The target is C-type lectin domain family 4 member E-like, from Clupeocephala: MDEWMESGTSLYYLSATEKTWSESRQDCREKGADLVIINTKEEQEFLTSLKANVWIGLTDSVTEGNWNWVDGKPLTTEYWMAGEPNNVKEEDCVEILGPPKNDEKNWNDRSCDYKRKYVCEK

The starting binder is a nanobody, numbered sequentially along its chain: QVQLVETGGGLVQPGGSLRLSCTASGFTSSSYLMTWYRQAPGKQRELVAVIFVPLGLTNYTDSVRGRFTISRDNTKNMVYLQMNSLKPEDTAVYYCNVNLDDSWGQGTQVTVSS

Here is the predicted structure of the unmutated complex.
């Protein structure tokens, strides 16, 4: 199966391999895309339906606690798990956690050095 | 619990067309991933096409791209697989699945033979 999902002008890629956040972003950029930005509830629900732990394009690595999307815009609508983001230093990157339940509030901050699948959007 | 009913299979000649239907019930979400798989005799079940409702995001395995179209009827809780330009290698039992769940229907047989 081709890894790109498409609807008109929207394209999403779920990786077959796991990479660190920075490596994931680089791979997306090499494909002419970037790590996914969640703009709508439907996009959040789509990513949850993939049933995989995936990096998304959200980080606070510039200023701890100031979450920004990869396009530089600040975070507005949030889908954090209960208790997230936590106060653990060096967890500057955001993943969507997959199973066991399809909870719509499933964002977790994690060390950017962990390897995860990732979703690109162009 | 999720229940899946596949219909629309049959015997067709190479180059022919069929439209498969999937009715899924037992879930309440208005957003969901629907997939079509197929299993030929002696082969493992393989993914054929996927759609995410309501965004309409789709993907296809390479062997069917350009020939098969997955779609949803917005007025009914049905997802379709339109199969055009059928080939003997498309012969299989076709199954649908929702949200990558472990529940399966009986499937619908598609046979492409001259």
């Amino acid at each position: 199966m081709d890894e790109w999902m498409e609807s008109g002008t929207s394209l999403y890629y779920l990786s077959a391999t796991e990479k660190t956040w920075s490596e994931s972003r680089q791979d997306c950029r090499e494909k002419g895309a970037d790590l996914v930005i969640i703009n709508t509830k439907e996009e959040q629900e789509f990513l949850t339906s993939l049933k995989a732990n995936v990096w998304i394009g959200l980080t606070d690595s510039v200023t701890e606690g100031n979450w920004n999307w990869v396009d530089g815009k600040p975070l507005t609508t949030e889908y954090w798990m209960a208790g997230e983001p936590n106060n653990v230093k060096e967890e500057d990157c955001v993943e969507i956690l997959g199973p066991p339940k399809n909870d719509e509030k499933n964002w977790n901050d994690r060390s950017c050095d962990y390897k995860r699948k990732y979703v690109c959007e162009k | 619990q999720v229940q899946l009913v596949e219909t629309g299979g049959g015997l067709v000649q190479p180059g022919g067309s069929l439209r498969l239907s999937c009715t899924a019930s037992g879930f309440t979400s208005s957003s969901y991933l629907m997939t079509w798989y197929r299993q030929a005799p002696g082969k493992q079940r393989e993914l054929v096409a996927v759609i995410f409702v309501p965004l309409g995001l789709t993907n296809y395995t390479d062997s069917v791209r350009g020939r098969f179209t997955i779609s949803r009827d917005n007025t009914k809780n049905m997802v379709y697989l339109q199969m055009n330009s059928l080939k003997p290698e498309d012969t299989a039992v076709y199954y649908c699945n929702v949200n990558l769940d472990d529940s399966w229907g009986q499937g619908t047989q598609v046979t492409v033979s001259s």

All structures and binding effects here are computed, so experiments might show something different.

What does the framework swap p.Asn59Ala do to the starting binder?

Result: It is predicted to strengthen binding. Asn59 lies against the target's Met1, Asp2 and Met5 and hydrogen-bonds to the backbone of Asp2 and Trp4. Alanine keeps only the Met5 contact, but binder Tyr60 gains a backbone-to-backbone hydrogen bond with target Asp2, and binder Leu100 now meets target Lys51. The smaller side chain may let the two backbones settle closer together. This design becomes the baseline.

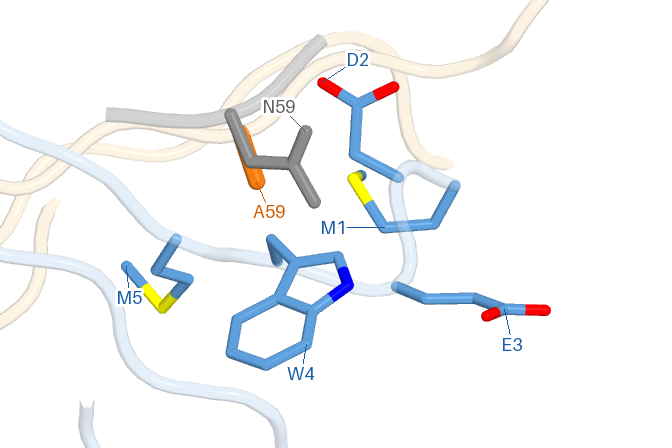
Swap p.Asn59Ala, with the old side chain gray, the new one orange and target residues Met1 to Met5 blue. In every panel, a dashed line is a polar contact in that particular model; the text counts only contacts that most of the models share.

How does this baseline respond to p.Leu57Phe + p.Leu100Arg, in CDR2 and CDR3?

Result: Predicted binding is far weaker, and the baseline stays. Leu57 nestles among the target's Met5, Glu6, Ser7, Tyr12 and Phe46, while Leu100 rests on target Lys51. The variant has no reliable placement. A rigid ring might crowd the first site, or arginine might repel the lysine, but the two effects cannot be separated.

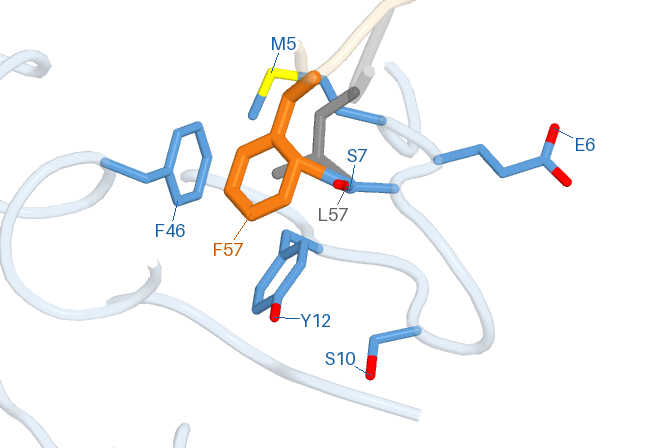
Swap p.Leu57Phe among target Met5, Glu6, Ser7, Tyr12 and Phe46.

What follows from p.Val50Phe in CDR2?

Result: A large predicted loss follows, so valine stays. Val50 makes a nonpolar contact with target Met5, whereas the phenylalanine design finds no dependable binding position. Both side chains are hydrophobic, which suggests that the ring is too bulky for this space.

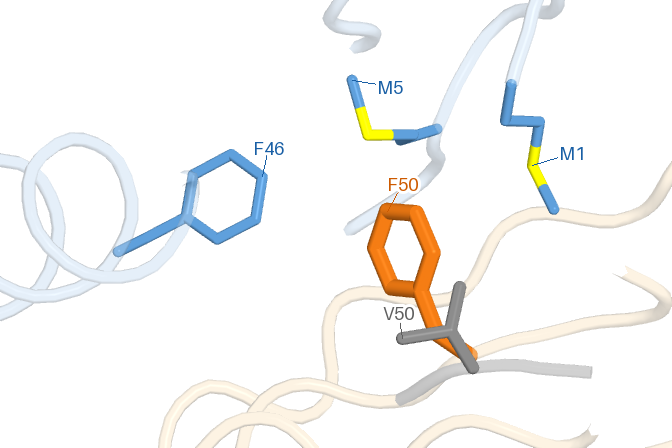
Swap p.Val50Phe beside target Met1, Met5 and Phe46.

Does p.Leu33Ile, in CDR1, change predicted affinity?

Result: Predicted affinity falls steeply, and the swap is dropped. Leu33 only grazes the target's Met5 and Ser49, yet with isoleucine the binder cannot be placed with confidence. Such light contacts do not explain the loss; leucine's shape may help to support the binder's own loops.

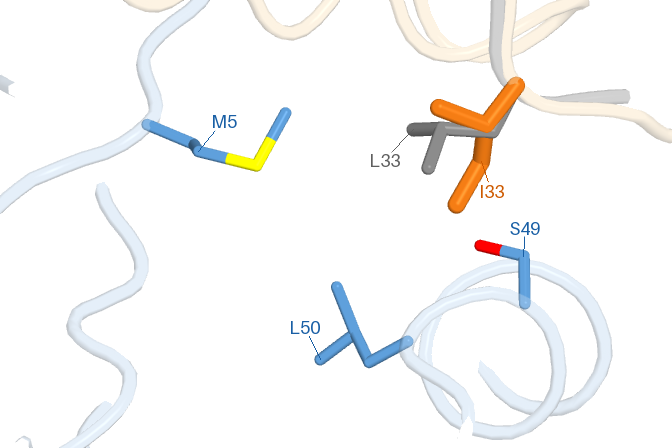
Swap p.Leu33Ile near target Met5, Ser49 and Leu50.

How does the design with p.Leu57Tyr fare?

Result: It is predicted to bind much worse and is set aside. Leucine's fit between the target's Met5 to Ser7 strand and its Tyr12 and Phe46 rings gives way to an uncertain complex. Tyrosine is longer, flatter and polar at its tip, and probably matches this patch poorly.

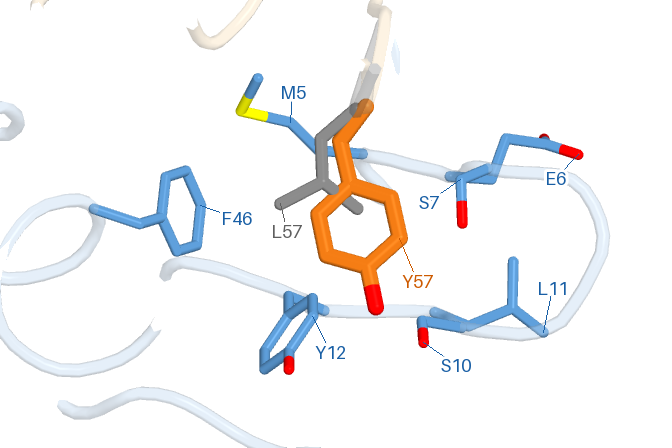
Swap p.Leu57Tyr with target Met5, Glu6, Ser7, Tyr12 and Phe46.

What is the effect of p.Ser31Asn in CDR1?

Result: The swap is predicted to weaken binding greatly, so serine remains. Ser31 sits against Glu45 on a target helix and hydrogen-bonds to it. Asparagine can also donate hydrogen bonds, but its longer amide may not suit that spacing. The new arrangement is too uncertain to confirm this.

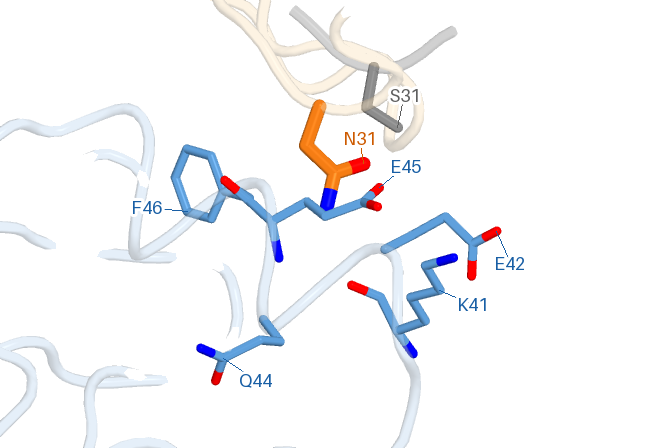
Swap p.Ser31Asn near target Glu42, Glu45 and Phe46.

What happens when p.Leu57Met puts a flexible side chain into CDR2?

Result: Predicted binding is much weaker, and leucine is retained. No trustworthy interface replaces its contacts around target Met5, Tyr12 and Phe46. Methionine is nonpolar and similar in volume, so this result and the tyrosine one suggest a need for leucine's compact, branched shape.

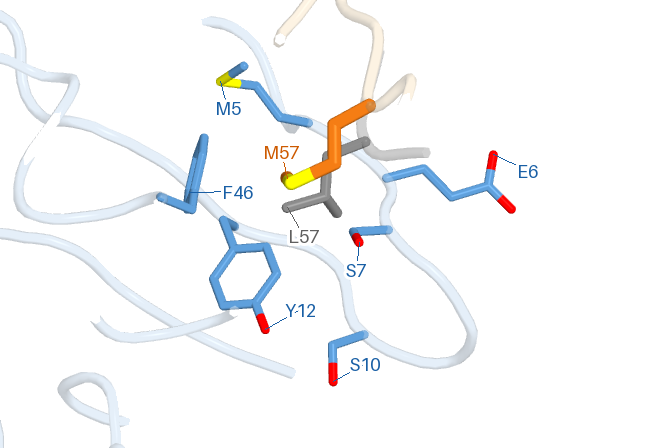
Swap p.Leu57Met among target Met5, Ser7, Tyr12 and Phe46.

Back in the framework, what does p.Ala59Ile do?

Result: It brings a large predicted loss and is not kept. Ala59 touches target Met5 with a single methyl group, while isoleucine leaves the binder's position unresolved. A branched side chain could push apart the backbones that hydrogen-bond next to it.

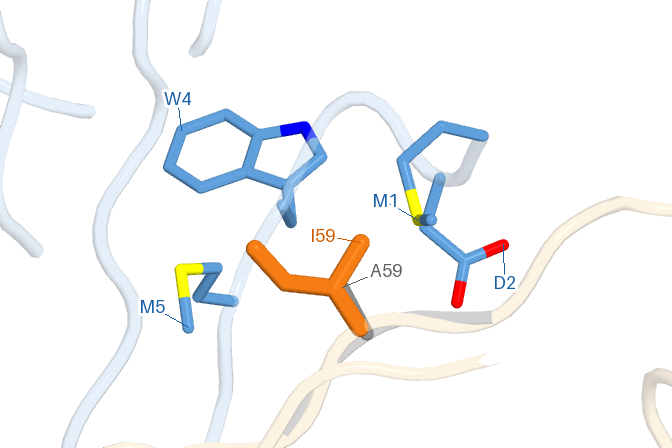
Swap p.Ala59Ile beside target Met1, Asp2, Trp4 and Met5.

How does p.Ala59Tyr compare with the baseline?

Result: Predicted affinity drops sharply, so alanine stays. The small contact with target Met5 again gives way to a doubtful complex. Asparagine, isoleucine and tyrosine all trail alanine here, which points to limited room beside the target's first few residues.

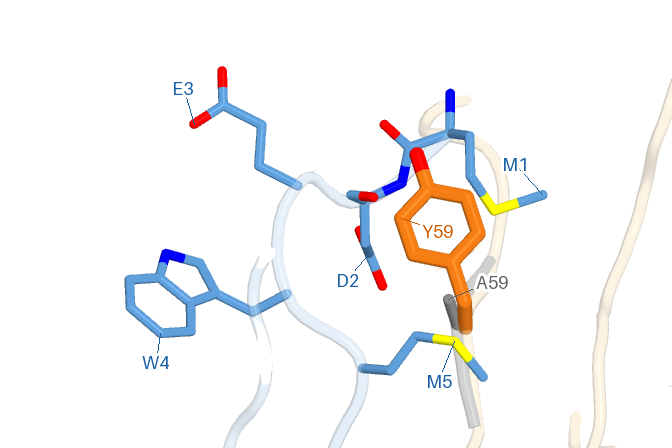
Swap p.Ala59Tyr alongside target Met1 to Met5.

What comes of adding a negative charge to CDR2 with p.Thr58Glu?

Result: The design is predicted to bind far worse and is discarded. Thr58 forms a backbone-to-backbone hydrogen bond with target Glu6, and the variant has no convincing placement. Glutamate offers the same backbone groups, so a plausible cause is repulsion between its side chain and that of Glu6.

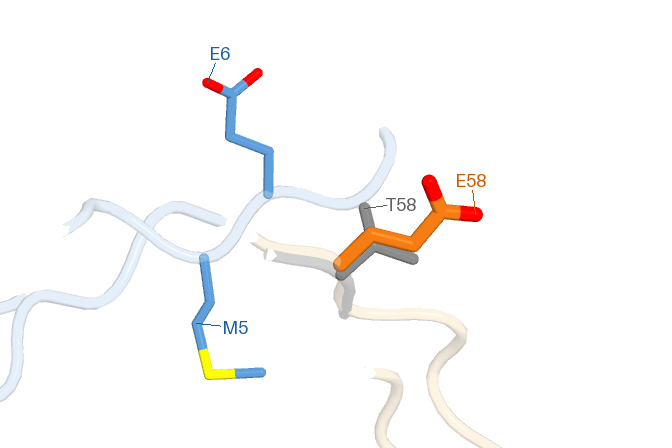
Swap p.Thr58Glu next to target Met5 and Glu6.

What does an aromatic ring in CDR1, from p.Leu33Tyr, do?

Result: Predicted binding weakens greatly, leaving the baseline unchanged. Leucine brushes target Met5 and Ser49, and no contacts can be assigned reliably to tyrosine. Bulk alone seems an incomplete explanation, because isoleucine, the same size as leucine, also fares badly.

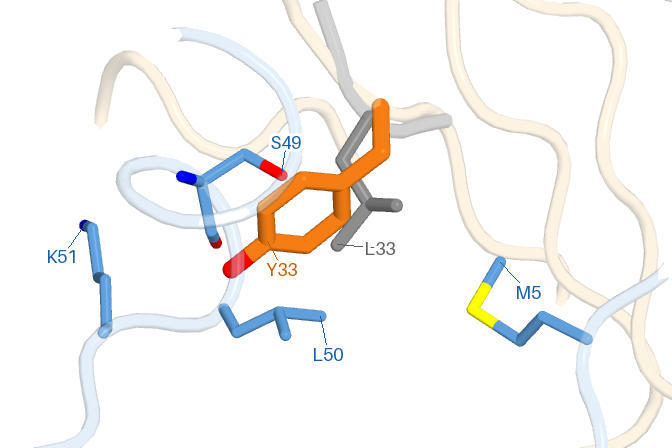
Swap p.Leu33Tyr near target Met5, Ser49, Leu50 and Lys51.

How do the CDR2 swaps p.Leu55Ile + p.Leu57Met perform together?

Result: The pair gives a large predicted loss, and neither is adopted. In the baseline, Leu55 leans on target Glu42 and Leu57 fills the patch by target Tyr12 and Phe46; the variant cannot be positioned reliably. Since p.Leu57Met does similar harm alone, little can be learned about p.Leu55Ile.

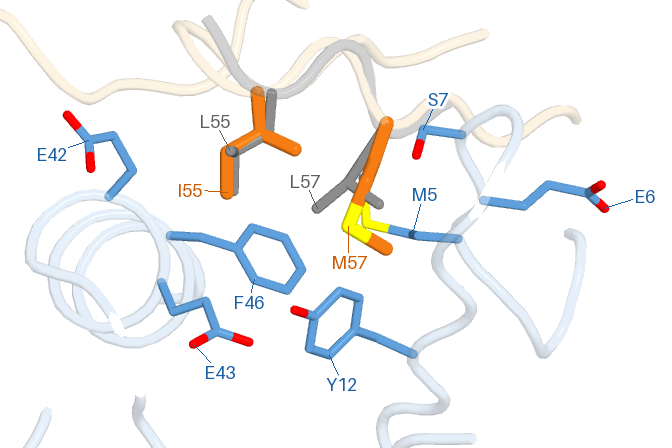
Swaps p.Leu55Ile + p.Leu57Met with target Met5, Ser7, Tyr12, Glu42 and Phe46.

What about a smaller, polar residue in CDR1, with p.Leu33Thr?

Result: This design is predicted to bind much worse, so leucine stays. Its faint contacts with target Met5 and Ser49 give way to an unresolved interface. Smaller, larger and equal-sized replacements all lose, consistent with a shaping role for Leu33 that its target contacts do not reveal.

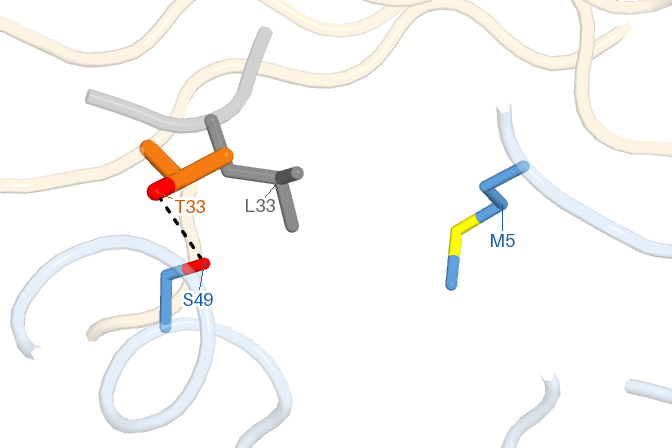
Swap p.Leu33Thr near target Met5 and Ser49.

In CDR3, how does p.Asn99Tyr affect the design?

Result: Predicted affinity rises. Asn99 has a backbone hydrogen bond to target Lys51, which Tyr99 keeps while also lying against target Leu50. Elsewhere, binder Leu33 settles onto target Ser49, and binder Asp62 is no longer close to the like-charged target Asp2. The ring probably helps by covering nonpolar surface that the short amide leaves open. The swap joins p.Asn59Ala in the baseline.

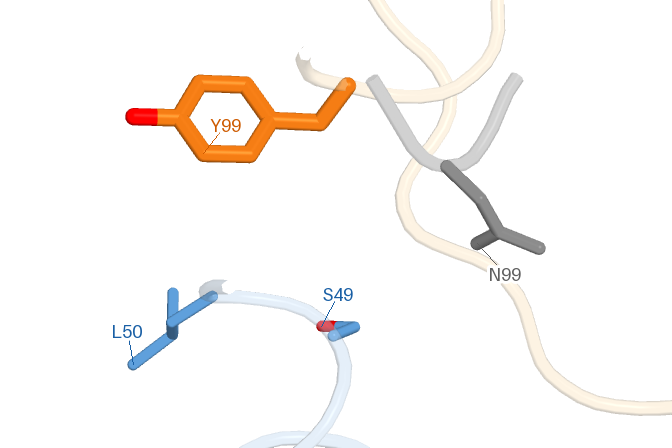
Swap p.Asn99Tyr beside target Ser49 and Leu50.

What happens with p.Gly56Asn + p.Thr58Ile, both in CDR2?

Result: There is a predicted gain, and both swaps enter the baseline. Asn56, like glycine, only skims target Glu6 and Ser7, and Ile58 preserves the backbone pairing with Glu6. Binder Asp62 returns to the vicinity of target Asp2. These contacts do not account for the gain. Isoleucine may favor an extended backbone suited to the pairing, but neither swap can be credited alone.

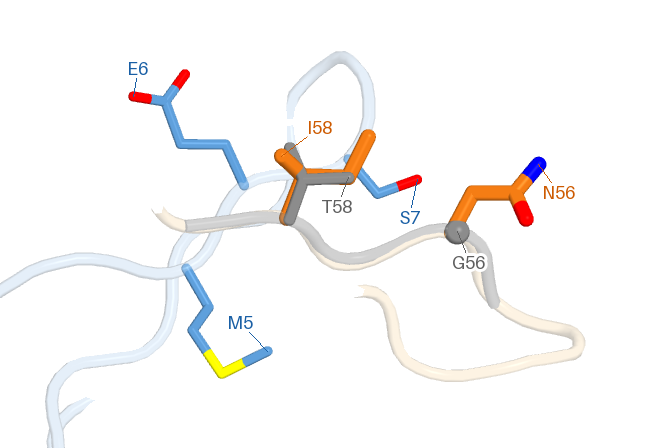
Swaps p.Gly56Asn + p.Thr58Ile along target Met5, Glu6 and Ser7.

What does p.Pro54Gly, in the same loop, do?

Result: It is predicted to weaken binding severely, and proline is kept. Pro54 makes only glancing contact with target Glu42, and glycine makes no lasting contact at all. The binder shifts: its Ser31 loses both the hydrogen bond and the packing with target Glu45, and its Phe52 leaves target Ser49. Proline's rigidity probably holds CDR2 in a shape that positions other residues.

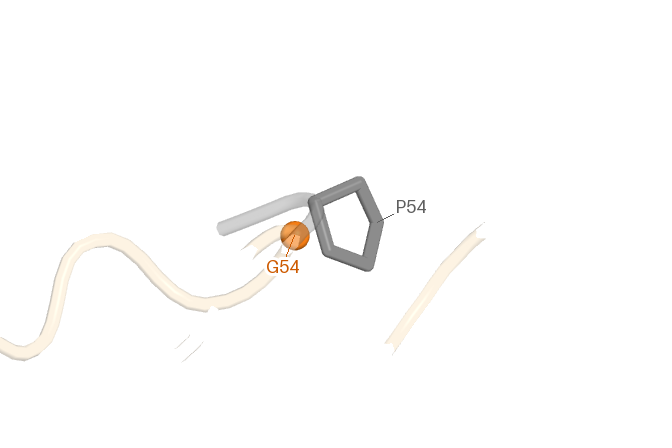
Swap p.Pro54Gly, with no target residue near enough to draw.

How does p.Val50Ile + p.Leu100Lys, spanning CDR2 and CDR3, compare with the baseline?

Result: Predicted binding is about the same, and the baseline stands. Ile50 meets target Met5 as valine does. Lys100 keeps leucine's contact with target Lys51 and adds hydrogen bonds to the backbone of Leu50 and Lys51, but lies near the like charge of target Lys117. Binder Leu33 gains contact with target Phe46, and binder Leu55 with Glu43 and Phe46. Meanwhile, binder Ser31 lets go of target Glu45, and binder Phe52 of target Ser49. Gains and losses may cancel, though each swap's share is unknown.

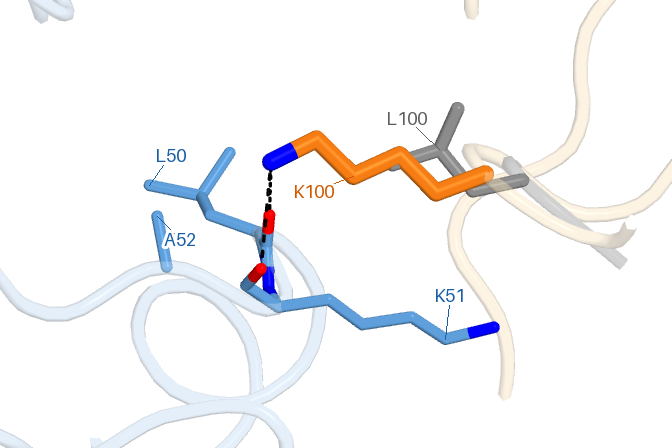
Swap p.Leu100Lys by target Leu50, Lys51 and Ala52.

What is the outcome of p.Phe52Leu + p.Ile58Arg in CDR2?

Result: Predicted affinity falls a long way, and both swaps are dropped. Phe52 spreads over the target's helical Glu45, Phe46 and Ser49, and Ile58 pairs with the backbone of target Glu6. The variant yields no credible complex. Leucine may cover too little of the helix, or arginine may disturb the pairing despite having the opposite charge to Glu6; neither is tested alone.

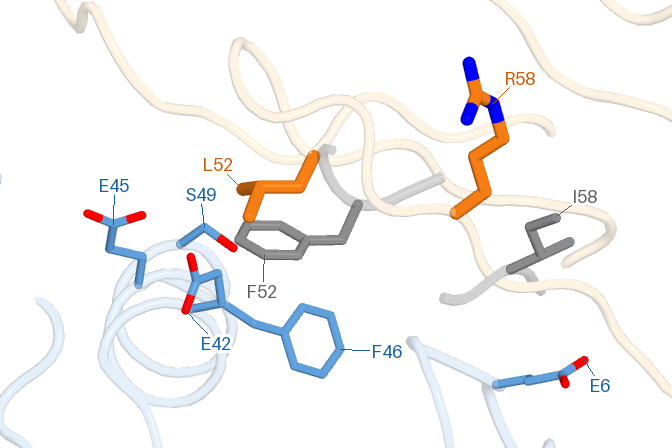
Swaps p.Phe52Leu + p.Ile58Arg with target Glu6, Glu45, Phe46 and Ser49.

The best design carries p.Gly56Asn + p.Thr58Ile + p.Asn59Ala + p.Asn99Tyr and is predicted to bind far better than the start, with moderate confidence in its interface: QVQLVETGGGLVQPGGSLRLSCTASGFTSSSYLMTWYRQAPGKQRELVAVIFVPLNLIAYTDSVRGRFTISRDNTKNMVYLQMNSLKPEDTAVYYCNVYLDDSWGQGTQVTVSS

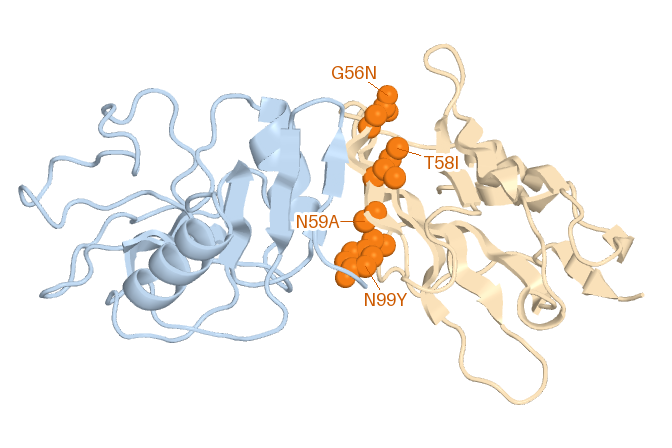
The final complex, with the target pale blue, the binder pale orange and side chains that differ from the start as orange spheres.

The predictions favor a binder whose CDR2 bridges the target's Met5 to Ser7 strand and its helical Glu42, Glu45, Phe46 and Ser49. On the binder, that means leucine at 57, an aliphatic side chain such as valine at 50, and retention of Phe52 and Leu55. Position 58 pairs through its backbone with target Glu6, with isoleucine favored in the company of Asn56.

Around this core, the preferred binder has a tiny side chain at 59, serine at 31 facing target Glu45, and tyrosine at 99 against target Leu50. Its Leu100 rests on target Lys51, its Leu47 touches target Met1, and its Arg65 forms a salt bridge with target Asp2.

The predictions disfavor an aromatic ring at binder position 50, bulk at 59, a negative charge at 58, asparagine at 31 and a different shape at 57. They also favor keeping binder Leu33 and Pro54, which appear to matter far more than their light contacts with the target suggest.